Biochemist: The target is an endonuclease from Candidatus Uhrbacteria, possibly just one domain of it.

Target sequence: MITVYALLSEFDGTLYIGMCKDLDRRLSEHNSGRNRSTKHKRPFRVILTETHPDFIVGRIREKWLKSGEGRRYIKQHAGIV

Starting antibody Fv: VH: EVQLVESGAEVVKPGASVKMSCKASGYTFTDYFMHWIKQTPGQGLEWIGAILPAFDVKSYTQKFKVKATLTSDKSSSTAYMQLSSLTSEDSAVYFCARFRSLSRPRFAYWGQGTSVTVSS VL: DIVMTQSPASLTVSLGQRATISCRASKSLLIPPKNYLHWYQQRPGQPPKLLIYLASKLESGVPARFNGSGSGTDFTLNIHPVEEEDAATYYCQHSYELPLTFGSGTKLEIK

Predicted starting complex, target first:
Amino acid sequence: MITVYALLSEFDGTLYIGMCKDLDRRLSEHNSGRNRSTKHKRPFRVILTETHPDFIVGRIREKWLKSGEGRRYIKQHAGIV
Amino acid sequence: EVQLVESGAEVVKPGASVKMSCKASGYTFTDYFMHWIKQTPGQGLEWIGAILPAFDVKSYTQKFKVKATLTSDKSSSTAYMQLSSLTSEDSAVYFCARFRSLSRPRFAYWGQGTSVTVSS
Amino acid sequence: DIVMTQSPASLTVSLGQRATISCRASKSLLIPPKNYLHWYQQRPGQPPKLLIYLASKLESGVPARFNGSGSGTDFTLNIHPVEEEDAATYYCQHSYELPLTFGSGTKLEIK
Repeated sequence: MITVYALLSEFDGTLYIGMCKDLDRRLSEHNSGRNRSTKHKRPFRVILTETHPDFIVGRIREKWLKSGEGRRYIKQHAGIV
Repeated sequence: EVQLVESGAEVVKPGASVKMSCKASGYTFTDYFMHWIKQTPGQGLEWIGAILPAFDVKSYTQKFKVKATLTSDKSSSTAYMQLSSLTSEDSAVYFCARFRSLSRPRFAYWGQGTSVTVSS
Repeated sequence: DIVMTQSPASLTVSLGQRATISCRASKSLLIPPKNYLHWYQQRPGQPPKLLIYLASKLESGVPARFNGSGSGTDFTLNIHPVEEEDAATYYCQHSYELPLTFGSGTKLEIK
């Protein structure tokens, strides 16, 4: 099982979209500054999670969420963790 | 052109509450944090906190977590700040402000300021 | 919280001379290659106005006589030549992390 997720930067309001097997650990990595691409946008909160059966399905969904349509979907359906 | 227009000056009694507004235009209101900044002669500029209307996400400086409450009305593109249990230390000018863009975290846009005077 | 220390608190400079304002942060503001330090000008009765961003970059519409420099924890704003309209209070501010904090301000007077 793969988790596809969206993080909201509490610093500037940008979205970070990714996928992982362990979301709690991945969120901790982002918020501790260990990810260079997100260090300057900390802290993050989870605003969307989706469970998918495998990496292939998860990757397709992740790519769509990064698109303009996907970002609009996140704004409409994200209410919370 | 981004514009932030704040509500008018307030004179209030100690212990009361006041709610001020910041009406935004010229951009997608829900996509950007609205920031609030306090200005006093003795303490200069202090960042109070910010609200992101799209997700109703708020953050505050610890000093202001109890004093200030940030809200927004998406339909009117208006952000609000309520200050509670007012004392003379709350007498200040309060600015709303926005970053230049999502990736450019510096205050390029400012309201004209709301003066609050707490008078007994 | 990152403490921003400005000096001097005020200065008086002759028209056409150089004004130098220092800002020191209690923690490095550098996430390479960027320094998340900004300078604002505030004239009486007006909101602050962005002058310099990322330590040294001039905001659009700001005269070239404003110059920002420094890195890490130590930053400088220079105004040369000083003009009458430069009489204002100047603030440094960091956007490195929350909470955002400002320097205490430097009041510039022209004689």

Structural biologist: Every structure and binding outcome here comes from computation rather than experiment.

Biochemist: The first mutant has D to W at position H:31 and F to S at position H:55, numbering each chain sequentially, with H: and L: marking the antibody's heavy and light chains. H:D31 forms a salt bridge with target K75, and H:F55 nestles among target L8, L15, I47, I74, K75 and A78. Would you expect this to destabilise the complex?

Structural biologist: Yes, it is likely destabilised severely, and no reliable binding arrangement emerges. Losing the charge pair, the hydrophobic ring or both could be responsible.

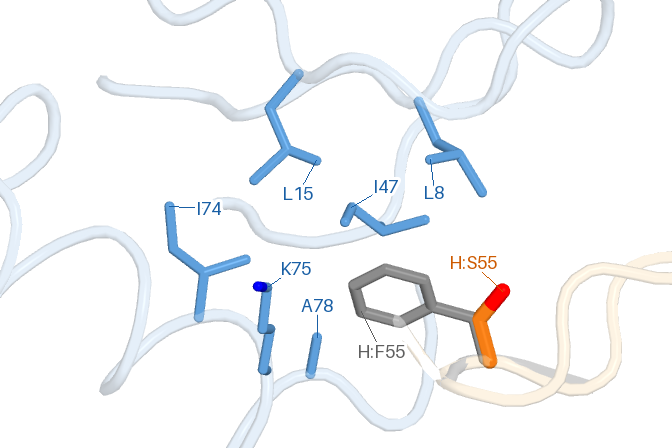
F to S at position H:55, overlaid on the earlier pose, with the old side chain gray, the new one orange and target residues including L8, I47 and K75 blue. These views use one predicted model apiece and draw its polar contacts as dashes; only those that persist from model to model count as bonds in the text.

Biochemist: Take I to L at position L:31 and S to T at position L:95. L:I31 rests against target H40, and L:S95 grazes target F11. Is this mutant better, worse or the same?

Structural biologist: Predicted binding is about the same, so the starting design stays. L:L31 reaches target K39 as well as H40, and L:T95 still only grazes F11. Such conservative substitutions probably change little.

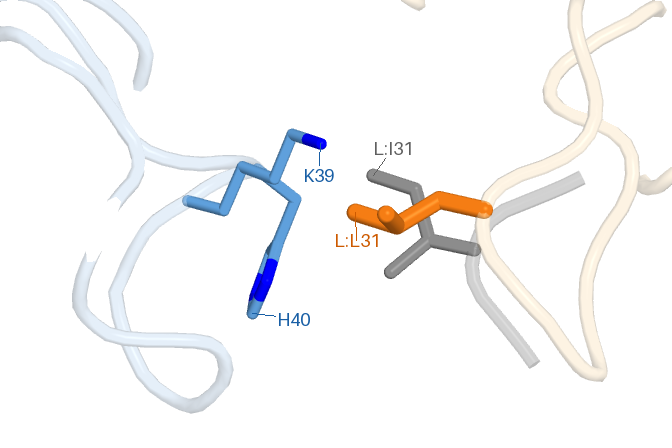
I to L at position L:31, beside target K39 and H40.

Biochemist: Explain what S to Y at position L:95 and E to Y at position L:97 do to binding. Both original residues just brush target F11.

Structural biologist: They are predicted to impair it greatly. The antibody cannot be placed with confidence, perhaps because two bulky rings crowd the loop beside F11.

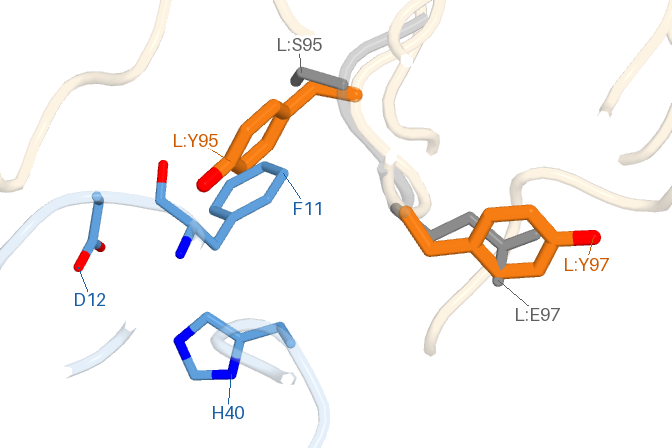
S to Y at position L:95 and E to Y at position L:97, overlaid on the earlier pose near target F11, D12 and H40.

Biochemist: Would F to V at position H:33 with Y to V at position L:96 destabilise the complex? H:F33 lies along target E10 through G13, while L:Y96 lightly touches target F11 and K39.

Structural biologist: Yes, probably severely, leaving no dependable model of the contacts. Short, branched valines may fill these spaces poorly, though either substitution could be at fault.

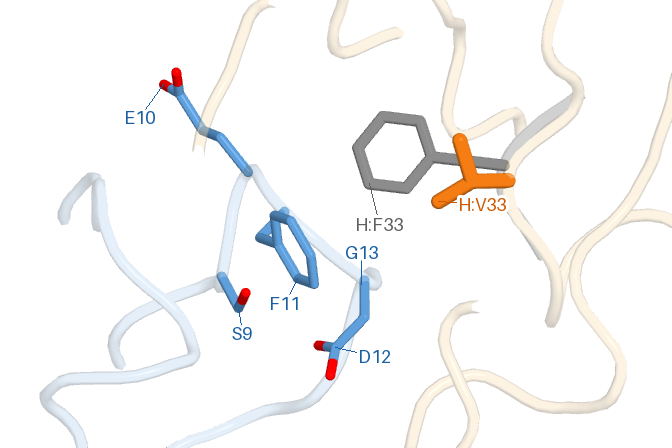
F to V at position H:33, overlaid on the earlier pose beside target S9 through G13.

Biochemist: How does V to T at position H:57 compare with the best design so far? H:V57 sits against target L8 and R45.

Structural biologist: It is predicted to bind far worse, with no clear placement. Threonine is about valine's size, so the likely problem is a polar hydroxyl beside hydrophobic L8.

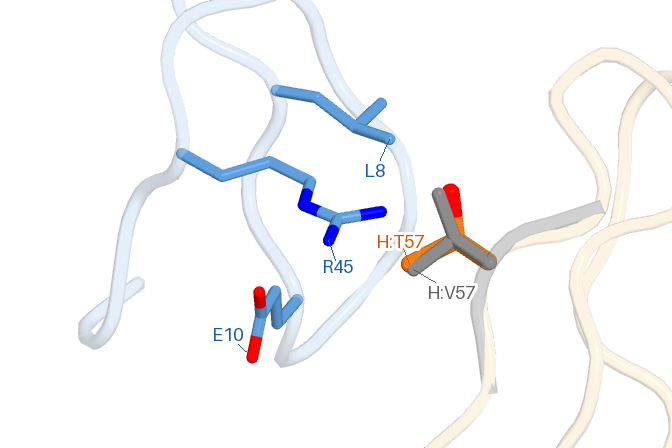
V to T at position H:57, overlaid on the earlier pose near target L8, E10 and R45.

Biochemist: What do L to W at position L:98 and L to F at position L:100 do? L:L98 presses against target F11, which L:L100 only skims.

Structural biologist: They sharply impair predicted binding, and the new contacts are uncertain. The space around F11 may be too tight for larger aromatic side chains.

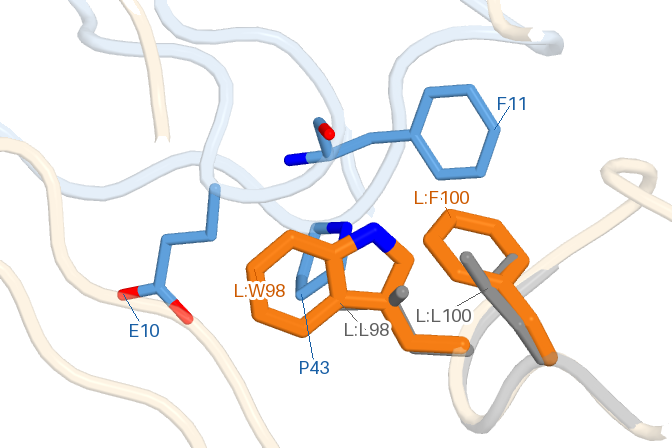
L to W at position L:98 and L to F at position L:100, overlaid on the earlier pose near target E10, F11 and P43.

Biochemist: Would you expect F to Y at position H:99 with L to D at position L:100 to destabilise the complex? Both original residues make glancing contact with target F11.

Structural biologist: Yes, a large loss is expected, with no convincing bound structure. Both substitutions add polarity around F11, which probably prefers nonpolar neighbours.

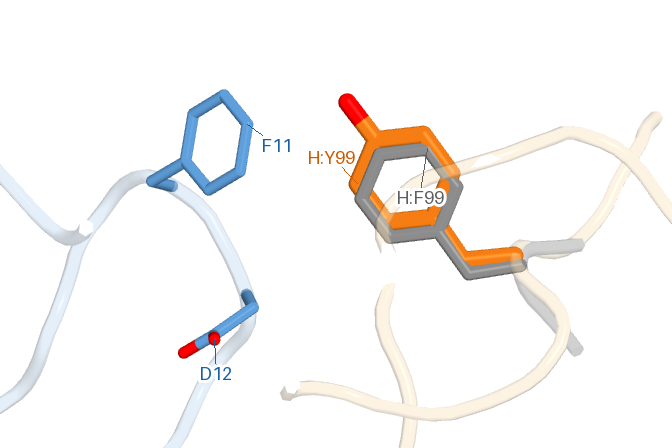
F to Y at position H:99, overlaid on the earlier pose beside target F11 and D12.

Biochemist: Consider F to L at position H:55 with E to Y at position L:97. H:F55 covers the patch around target L8 and I47, and L:E97 brushes target F11. Better, worse or the same?

Structural biologist: Far worse in the predictions, without a trustworthy arrangement. Leucine may underfill the patch, but L:Y97 also appears in an earlier poor mutant, so the cause is unresolved.

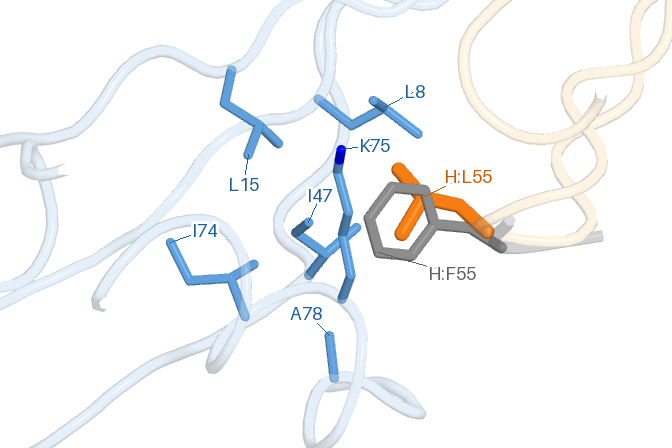
F to L at position H:55, overlaid on the earlier pose near target L8, I47, I74 and K75.

Biochemist: Explain the effect of S to R at position H:59, where serine just reaches target E10.

Structural biologist: It greatly impairs modelled binding, and no reliable contacts remain to explain why. Arginine might seem a natural partner for glutamate, but it may simply not fit.

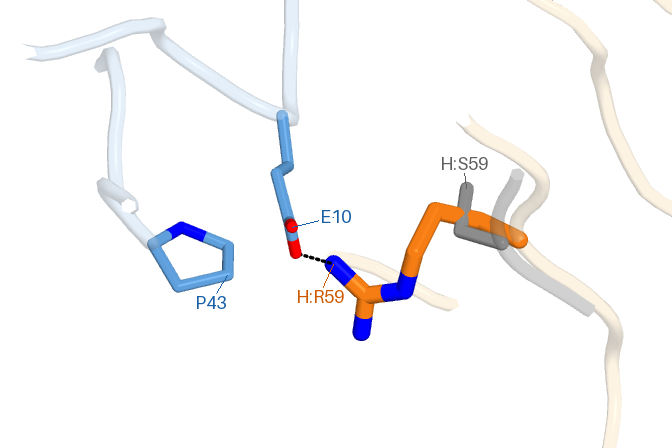
S to R at position H:59, near target E10 and P43.

Biochemist: Would A to L at position H:54 with L to K at position H:102 destabilise the complex? H:A54 has no consistent target contact, and H:L102 leans on target T14.

Structural biologist: No, the complex is likely stabilised, and this becomes the best design so far. H:L54 meets target K75, while H:K102 spans target D12, G13 and T14. Leucine may cover K75's hydrocarbon stem and lysine may suit acidic D12, but their contributions cannot be separated.

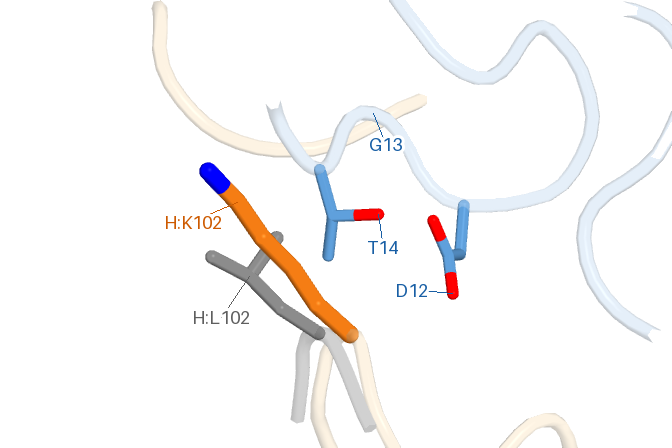
L to K at position H:102, beside target D12, G13 and T14.

Biochemist: Against that design, how does L to P at position H:54 with S to R at position H:59 fare? H:L54 contacts target K75, and H:S59 grazes target E10.

Structural biologist: Predicted binding is far worse, with no settled placement. H:R59 is already damaging alone, so proline's share is unknown, although it could distort the loop.

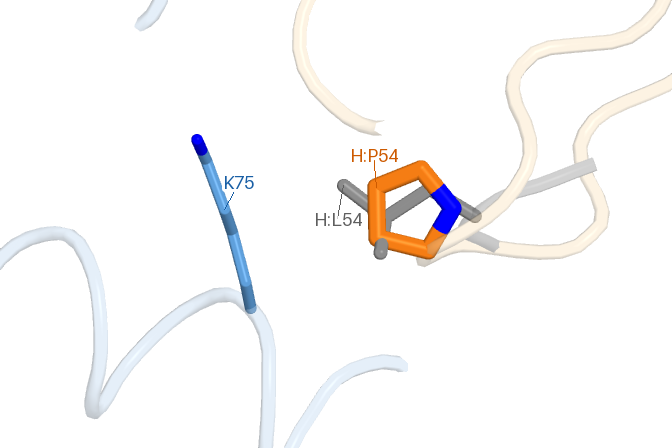
L to P at position H:54, beside target K75.

Biochemist: What do F to H at position H:33 and L to K at position L:98 do to binding? H:F33 lines target E10 through G13, and L:L98 rests on target F11.

Structural biologist: They are expected to impair it severely, leaving the interface undefined. Both replace hydrophobic side chains near F11 with polar ones, and either could be costly.

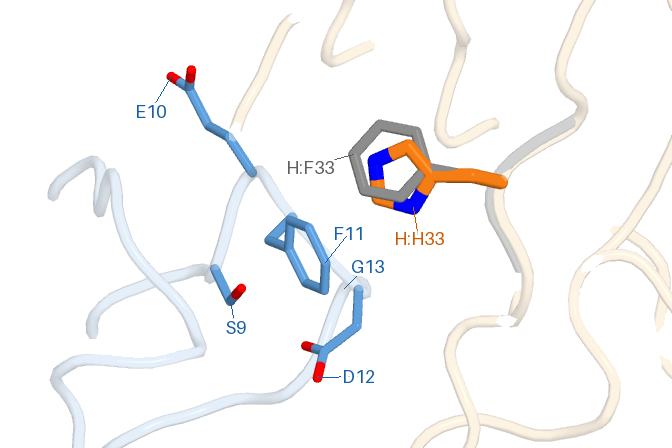
F to H at position H:33, overlaid on the earlier pose beside target S9 through G13.

Biochemist: Would you expect P to R at position H:105 to destabilise the complex? The proline sits against target F11.

Structural biologist: No, it likely stabilises it, and the substitution is carried forward. H:R105 keeps the F11 contact and hydrogen-bonds to the backbone of target H40, while L:Y96 now also rests against H40. Arginine's long stem probably preserves the packing while its tip reaches a polar partner.

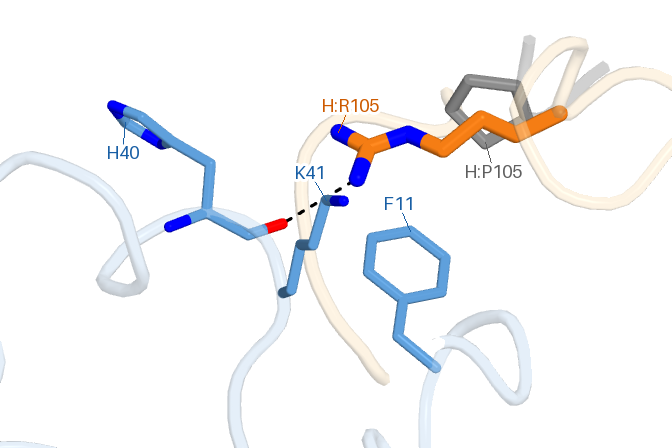
P to R at position H:105, near target F11, H40 and K41.

Biochemist: Is F to L at position H:33 with P to E at position L:32 better, worse or the same? H:F33 runs along target E10 through G13, whereas L:P32 makes no lasting contact.

Structural biologist: Better, by prediction, so both are kept. H:L33 now engages only target D12, and L:E32 still has no steady partner. The contacts do not explain the gain, and neither substitution can be credited alone.

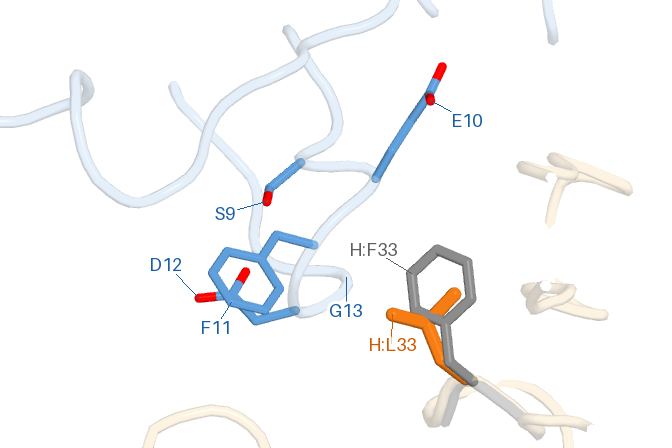
F to L at position H:33, beside target S9 through G13.

Biochemist: Explain what D to F at position H:56 does. The aspartate only skims target I80.

Structural biologist: It impairs predicted binding, so aspartate stays. H:F56 likewise only skims I80, so the contacts offer no clear explanation.

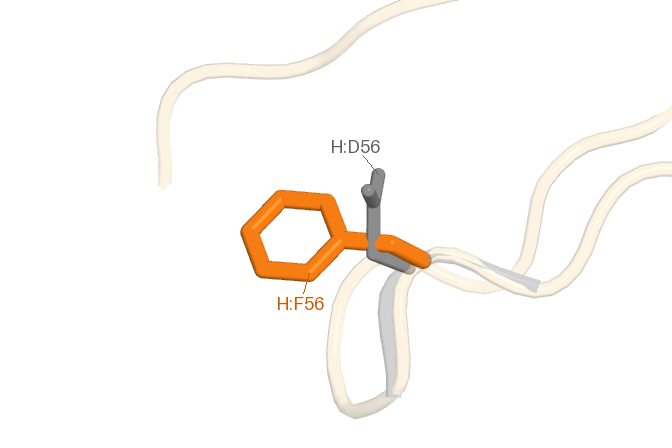
D to F at position H:56.

Biochemist: Which design is best overall?

Structural biologist: The one carrying H:L33, H:L54, H:K102, H:R105 and L:E32. It is predicted to bind far better than the starting antibody, with a confidently modelled interface.

Final design: VH: EVQLVESGAEVVKPGASVKMSCKASGYTFTDYLMHWIKQTPGQGLEWIGAILPLFDVKSYTQKFKVKATLTSDKSSSTAYMQLSSLTSEDSAVYFCARFRSKSRRRFAYWGQGTSVTVSS VL: DIVMTQSPASLTVSLGQRATISCRASKSLLIEPKNYLHWYQQRPGQPPKLLIYLASKLESGVPARFNGSGSGTDFTLNIHPVEEEDAATYYCQHSYELPLTFGSGTKLEIK

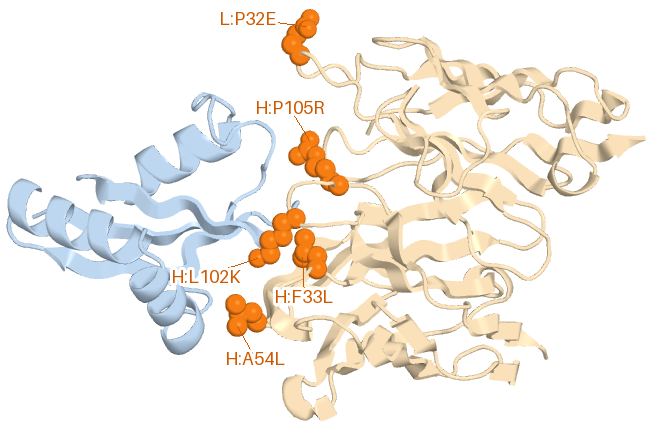
The whole final complex, with the target pale blue, the antibody pale orange and side chains that differ from the start as orange spheres.

Biochemist: What does this target want from a binder?

Structural biologist: The predictions favor snug hydrophobic contact in two places. H:L52, H:F55 and H:V57 cover the patch around target L8, while H:F99, L:L98 and L:L100 surround target F11.

Around these, they favor polar groups with defined partners. H:D31 pairs with target K75, H:K102 and H:R105 hydrogen-bond to the target backbone at G13 and H40 respectively, and the H:K58 backbone bonds to target R45. Aliphatic H:L33, H:L54 and L:I31 add packing against target D12, K75 and H40, in that order. Of the retained substitutions, only H:R105 shows its benefit in isolation.

The clearest things to avoid are threonine at H:57, arginine in place of the small serine at H:59, and phenylalanine at H:56. Paired substitutions also argue, less directly, against shrinking H:F55 or putting bulkier or charged side chains at L:98 and L:100.